# Shaping a minibinder for an actinomycete carrier domain

The binder covers a mostly helical surface on a carrier domain-containing protein from Actinomycetes, where exposed leucine and isoleucine lie among serines, glutamines and acidic side chains. It is an 81-residue minibinder that faces this surface with its first and third helices.

Target sequence: MSDFTLDELRVFLRACAGVDESVDLDGDIALTPFHSLGYDSLALIEIVSRIQSRYQVELPDDLAQAETPHEMVSSVNSLLRSRAA

Starting binder: SYFEIKKEALDEFLRAMYKMKSLIRRYKKEGSDELFKQILETHEEILEIFDTYGERYLKKLYYKLLIEMLKYFMKVYAESQ

Predicted complex (target, then binder):
Amino acid sequence: MSDFTLDELRVFLRACAGVDESVDLDGDIALTPFHSLGYDSLALIEIVSRIQSRYQVELPDDLAQAETPHEMVSSVNSLLRSRAA
Amino acid sequence: SYFEIKKEALDEFLRAMYKMKSLIRRYKKEGSDELFKQILETHEEILEIFDTYGERYLKKLYYKLLIEMLKYFMKVYAESQ
């Protein structure tokens, strides 16, 4: 059983090529909107697509519209849990 | 291998999209016809990537972004009239 965590999302956020500036990602970012962290829609598409590759799952196309890291983590975990069942 | 094909499509798509982002940023500042032509050419490159790899997921996401880009260009065009 594997969970997708906020710490794992931080790895993807740090690696994202599309961010010109970044905020402190080590802090409490769970409820901070992605756009306030410097991540636009293209950056979120990159992040979601790399998560899809990493876990070998097809993620829904609306996952890149998650407003906050908490929403994205929750949605990914819900999908991973449903596929493990 | 299915995921390997998707990885190549992803890499090509991201390269083209970051080029597109740079062109749109410059177009907002300069407004040149040459930059607009390059934006249209990059759009065609992106469509070719989807056709080459049979990629559908990135295509759906791209069209959502394209709608936002179109709204921007229609606004700029209207203001230039």
């Amino acid at each position: 059983m594997s969970d997708f965590t906020l710490d794992e999302l931080r790895v993807f956020l740090r690696a994202c090529a599309g961010v010109d500036e970044s905020v402190d990602l080590d802090g409490d970012i769970a409820l901070t909107p992605f756009h306030s962290l410097g991540y636009d829609s293209l950056a979120l598409i990159e992040i979601v697509s790399r998560i899809q590759s990493r876990y070998q799952v097809e993620l829904p196309d609306d996952l890149a519209q998650a407003e906050t890291p908490h929403e994205m983590v929750s949605s990914v975990n819900s999908l991973l849990r449903s596929r493990a069942a | 291998s299915y995921f390997e094909i998707k990885k190549e499509a992803l890499d090509e798509f991201l390269r083209a999209m970051y080029k597109m982002k740079s062109l749109i940023r410059r177009y907002k500042k300069e407004g040149s016809d040459e930059l607009f032509k390059q934006i249209l050419e990059t759009h065609e490159e992106i469509l070719e990537i989807f056709d080459t790899y049979g990629e559908r997921y990135l295509k759906k996401l791209y069209y959502k972004l394209l709608i936002e880009m179109l709204k921007y260009f229609m606004k700029v065009y209207a203001e230039s009239q």

All structures and changes in binding described here come from a computer model's assessment of predicted interfaces, not from measurement. Each step mutates the reference, meaning the best binder so far, and is compared with it.

## Helix 1 and its neighbors

Step 1: What do F13L and Y18N, both in helix 1, do to the starting binder?

Result: Predicted binding is essentially unchanged, and the start remains the reference. L13 gives up a faint touch on target I45. N18 loses tyrosine's packing but still hydrogen-bonds to target E46. The binder repositions and gains a salt bridge from its K6 to target E58, which may offset the losses.

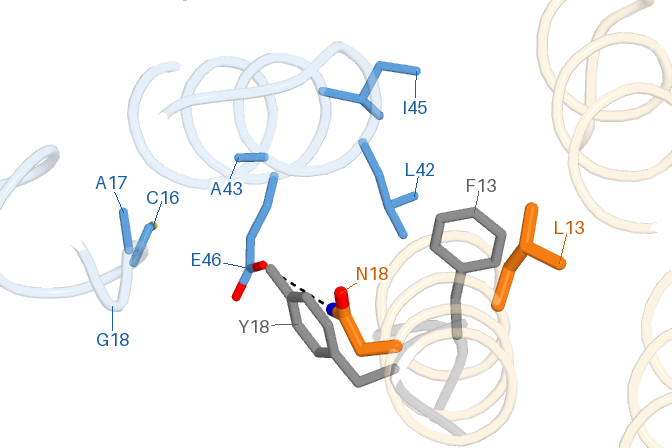
Y18N and F13L near target G18, L42, I45 and E46, with old side chains in gray, new ones in orange and target residues in blue. These views use one predicted model apiece and draw its polar contacts as dashes; the text follows the consensus of the predictions, so the two can differ.

Step 2: What happens with K7Q, early in helix 1?

Result: The modelled interaction gets stronger, and K7Q is carried forward. Lysine only grazes target S53, whereas glutamine hydrogen-bonds to target S49, Q52 and S53, including the S49 backbone. Its amide can both donate and accept hydrogen bonds, which probably suits this polar patch. As the binder resettles, its K6 pairs with target E58 and its D11 bonds to target S49.

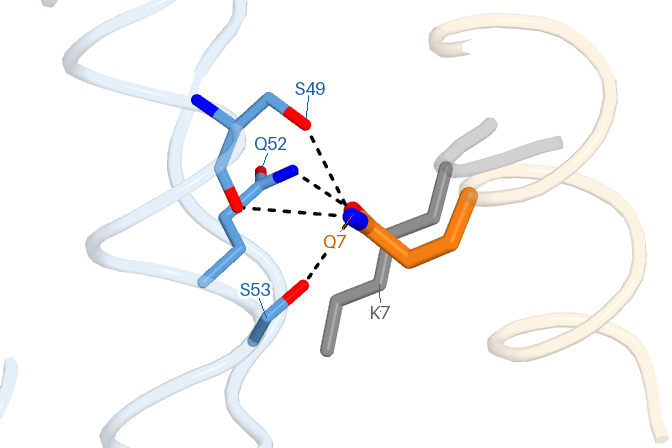
K7Q beside target S49, Q52 and S53, with the old binder overlaid on the new pose.

Step 3: How do F13W in helix 1, H43N in helix 2 and E55S in a loop fare together?

Result: Predicted binding is much stronger, and all three join the reference. Phenylalanine merely brushes target L42, while the larger tryptophan rests against both L42 and I45. S55 replaces a negative charge close to target D61 with a hydrogen bond to it. Binder position 43 makes no lasting contact either way. Better hydrophobic cover and less repulsion are both plausible causes, but this step cannot separate them.

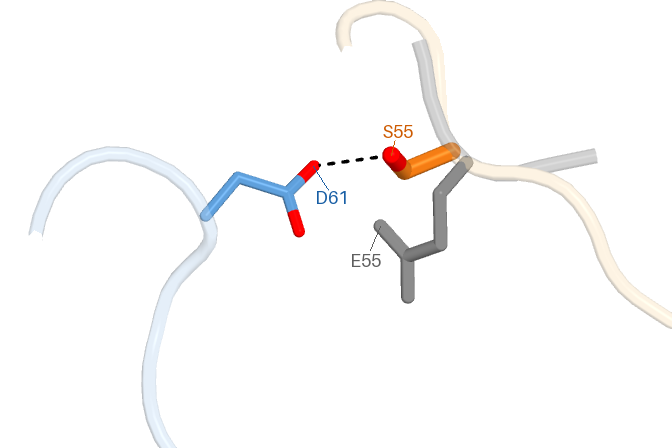
E55S beside target D61.

## The aromatic side chains of helices 1 and 3

Step 4: What comes of combining F3W, W13L and Y18M along helix 1?

Result: This variant is expected to be a far weaker binder and is set aside. In the reference, F3 lies against target Q52, Q56, V57 and E58, W13 covers target L42 and I45, and Y18 bonds to target E46. The variant cannot be placed reliably on the target, so its contacts offer no explanation.

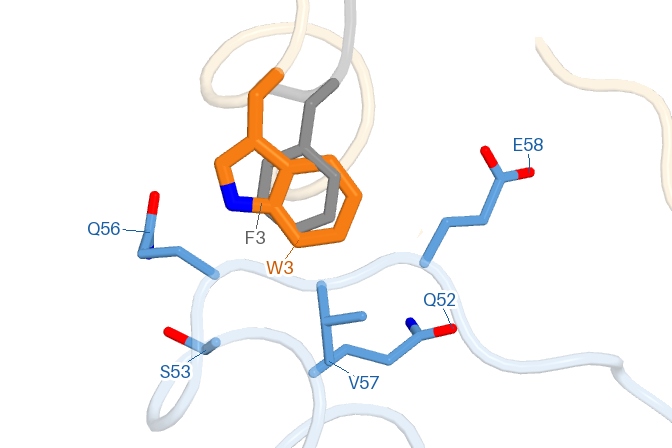
F3W with target Q52, Q56, V57 and E58.

Step 5: What about F3V and Q7E in helix 1, with Y57L in helix 3?

Result: Predicted binding is reduced, so the reference stands. The small V3 hardly reaches target E58, and E7 loses glutamine's hydrogen bonds. L57 gives up tyrosine's contacts with target I45, D61 and Q65. The binder moves and forms salt bridges elsewhere, apparently too little to compensate.

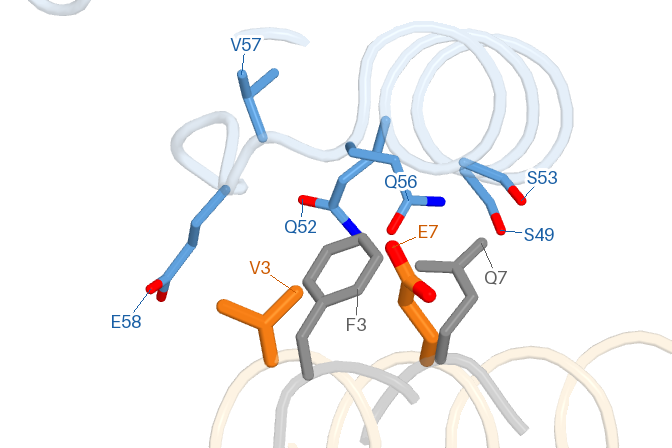
Q7E and F3V near target S49, Q52, Q56 and E58.

Step 6: How does W13K, in the middle of helix 1, behave alone?

Result: The mutation is predicted to be very harmful and is dropped. Lysine makes no lasting contact where tryptophan covers target L42 and I45. This single change suggests that a broad ring over those nonpolar side chains is a major support of the interface.

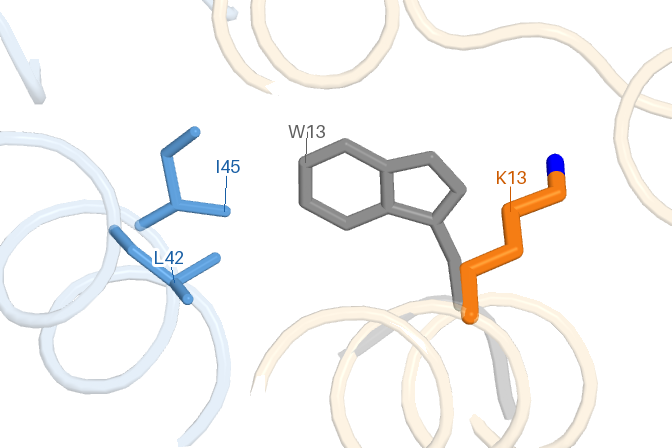
W13K beside target L42 and I45.

Step 7: What follows from W13M and L14V in helix 1, plus Y57K in helix 3?

Result: The modelled interaction gets much weaker, and none is kept. Methionine is nonpolar but does not reproduce tryptophan's contacts. The shorter V14 keeps target E46 while losing L42 and I45, and K57 lies against target E58 in place of I45, D61 and Q65. The binder also moves. All three positions let go of target I45, a plausible shared cause.

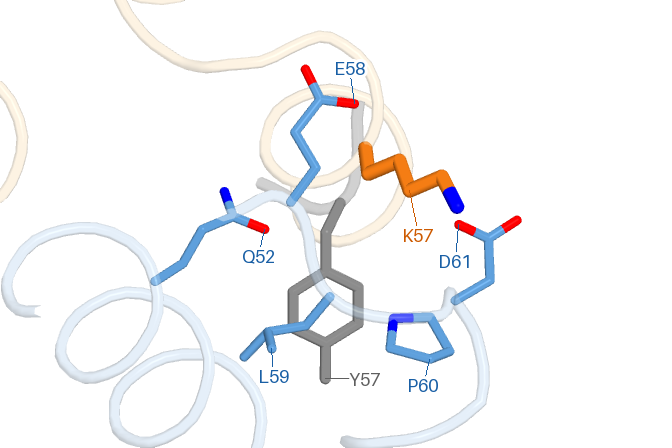
Y57K near target Q52, E58 and D61, with the old binder overlaid on the new pose.

Step 8: What if Y18L in helix 1 is paired with L61Y in helix 3?

Result: Predicted binding is weaker, and the reference holds. L18 still touches target L42 but cannot hydrogen-bond to target E46. Binder Y61 bonds to target S41 and reaches I45 and Q65, yet binder S55 loses its bond to target D61 and binder Y57 leaves target I45. The larger ring may disturb its neighbors, though either mutation could be responsible.

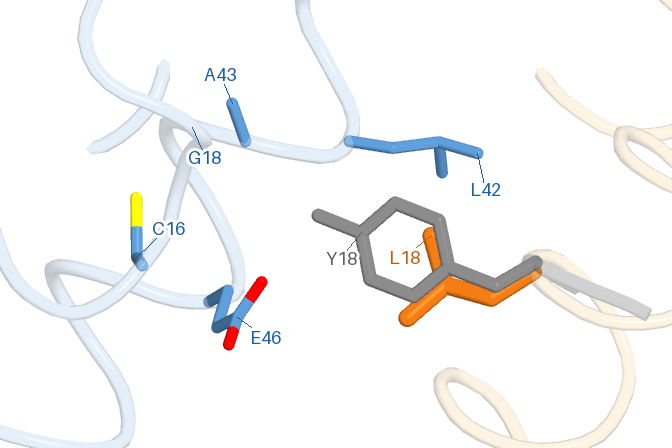
Y18L near target L42, A43 and E46.

## Polar contacts and the loop before helix 3

Step 9: What is the effect of D11E and Y18F in helix 1, with D51E in helix 2?

Result: The set is predicted to be harmless but offers no clear gain, so it is not adopted. E11 loses aspartate's hydrogen bond to target S49, and binder position 51 stays out of contact. F18 lies against target L42 and E46 without tyrosine's hydrogen bond, suggesting that this bond is dispensable when the ring remains.

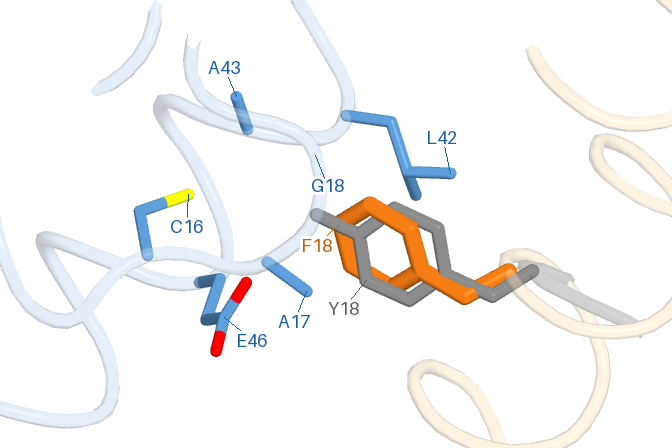
Y18F near target A17, L42 and E46.

Step 10: How does the binder respond to S55H in the loop and Y57T in helix 3?

Result: Predicted binding is greatly reduced, and both are discarded. H55 preserves the hydrogen bond to target D61. T57 also touches that aspartate but loses target I45 and Q65, and some helix 1 contacts disappear. Losing tyrosine's reach is a likely cause, although histidine may contribute.

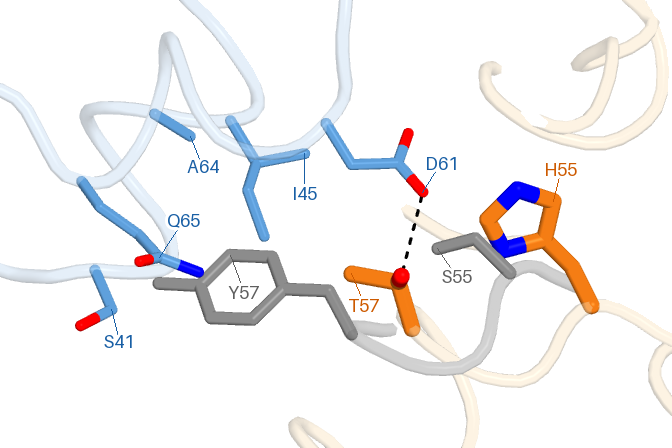
Y57T and S55H near target I45, D61 and Q65.

Step 11: Where do Y2N and D11Q, both in helix 1, lead?

Result: Predicted binding is improved, making this the new reference. Binder position 2 has no lasting contact before or after, and Q11 bonds to target S49 just as aspartate does. Binder K21 gains a contact with target L42. Removing a negative charge may help against an acidic target, but the contacts do not clearly explain the gain.

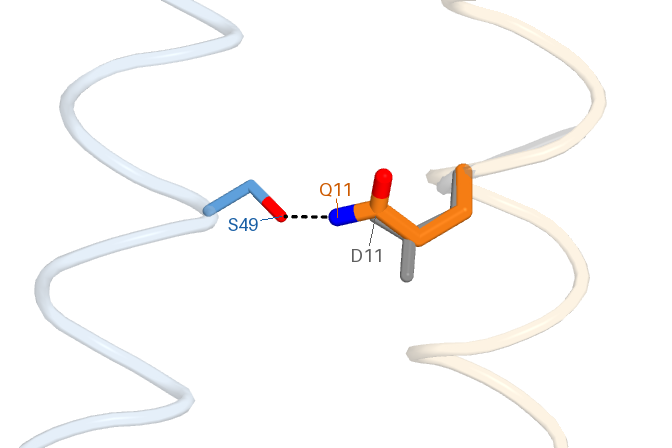
D11Q beside target S49.

Step 12: What happens when F3K, Q7K and Y18K place lysines along helix 1?

Result: A much weaker binder is expected, so the reference is retained. K18 forms a salt bridge with target E46 but loses the ring's packing. K3 only skims target Q56, and K7 loses the hydrogen bonds to target S49, Q52 and S53. Complementary charge seems a poor substitute for this close fit.

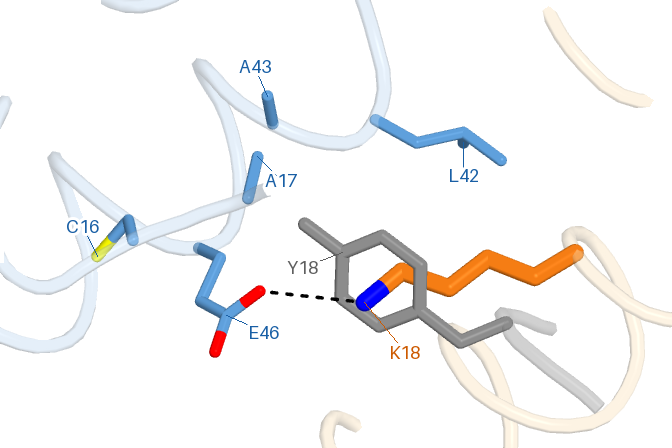
Y18K near target A17, L42 and E46.

## Along and around helix 1

Step 13: What do the charge reversals R26E in helix 1 and D51K in helix 2 do?

Result: They leave predicted binding about the same and are not carried forward. Neither position has a lasting contact with the target in either form, which probably explains the tolerance.

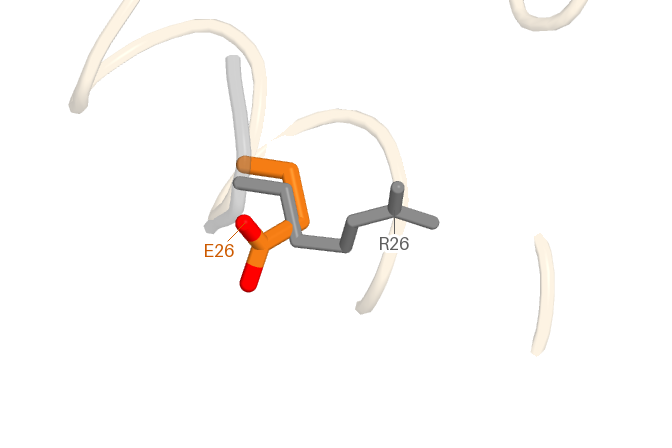
R26E, with no target residue near enough to be drawn.

Step 14: How does L14F, midway along helix 1, fare?

Result: The modelled interaction gets far weaker, so leucine stays. Phenylalanine keeps target L42 and E46 but loses I45, while binder Y18 leaves target E46 and bonds to the backbone of target A43. The bulkier ring appears to fit poorly and displace its neighbor.

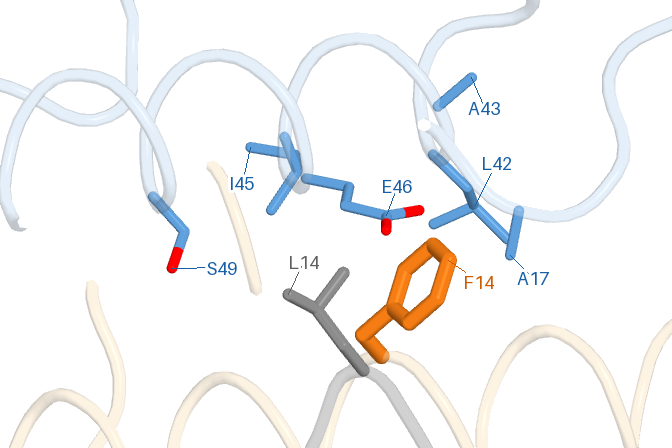
L14F among target L42, A43, I45 and E46.

Step 15: What about Y18V in helix 1 together with L61F in helix 3?

Result: The pair is predicted to be very harmful and is left behind. V18 loses target A17 and E46 and scarcely reaches L42. Binder F61 trades target S41 for I45, D61 and Q65, but the binder moves, and its S55 and Y57 both lose target D61. As in step 8, a ring at binder position 61 accompanies disrupted contacts nearby, though its effect is not isolated.

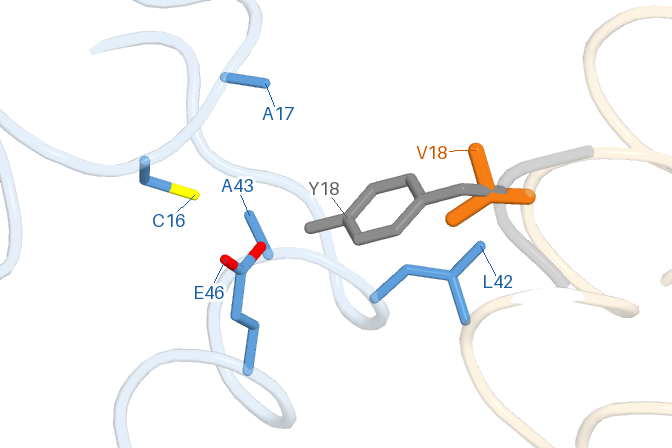
Y18V near target A17, L42 and E46.

Step 16: What does F3K, near the start of helix 1, do by itself?

Result: Predicted binding is weaker, and phenylalanine is kept. Lysine hydrogen-bonds to the backbone of target Q56 but gives up the ring's packing against target Q52, Q56, V57 and E58. Even this largely polar patch seems to prefer a broad, flat side chain.

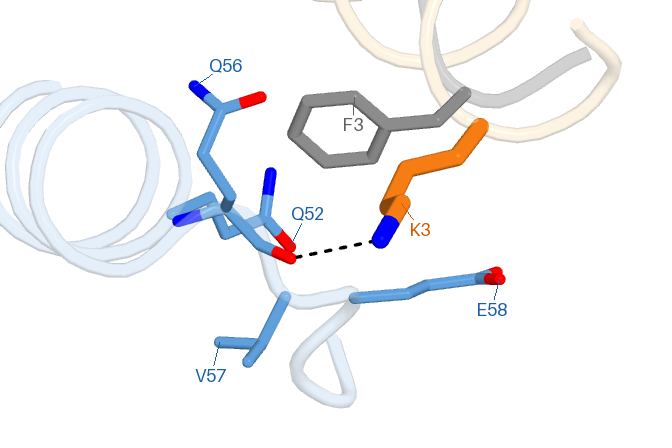
F3K beside target Q52, Q56, V57 and E58.

## The whole interface

The best design comes from step 11 and carries Y2N, K7Q, D11Q, F13W, H43N and E55S. It is expected to be a much stronger binder than the start, and its interface is modelled with confidence.

Final binder: SNFEIKQEALQEWLRAMYKMKSLIRRYKKEGSDELFKQILETNEEILEIFDTYGSRYLKKLYYKLLIEMLKYFMKVYAESQ

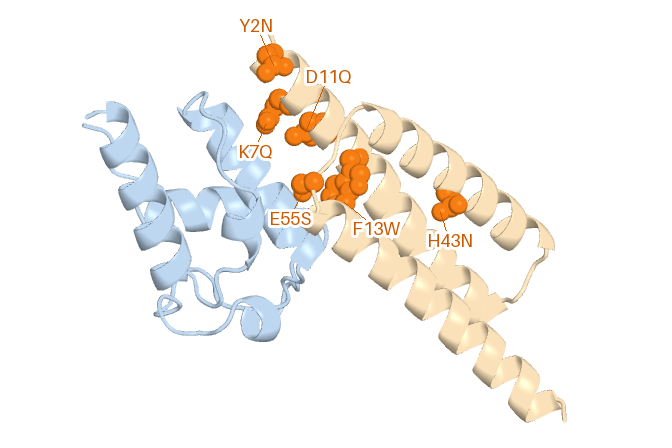
The final complex, with the target in pale blue, the binder in pale orange and side chains that differ from the start as orange spheres.

What does this target want from a binder? The predictions favor a nonpolar cover over target L42 and I45, built from binder W13, L14, M17, Y57 and L58. Single mutations support tryptophan over lysine at 13 and leucine over phenylalanine at 14, while the case for Y57 rests on combined changes. At the edges, they favor binder F3 against target Q52 and Q56 to E58, and a residue at binder position 18 that engages target E46. Tyrosine serves there, and phenylalanine and asparagine are each tolerated in combination.

Around this core, the favored design uses neutral hydrogen-bonding side chains: Q7 for target S49, Q52 and S53, Q11 for target S49, and S55 for target D61. Binder K6 and K21 add salt bridges to target E58 and D40, respectively. The predictions argue against trading interface rings for lysine, adding bulk at binder position 14 and, less certainly, shrinking binder Y57 or placing a ring at binder position 61.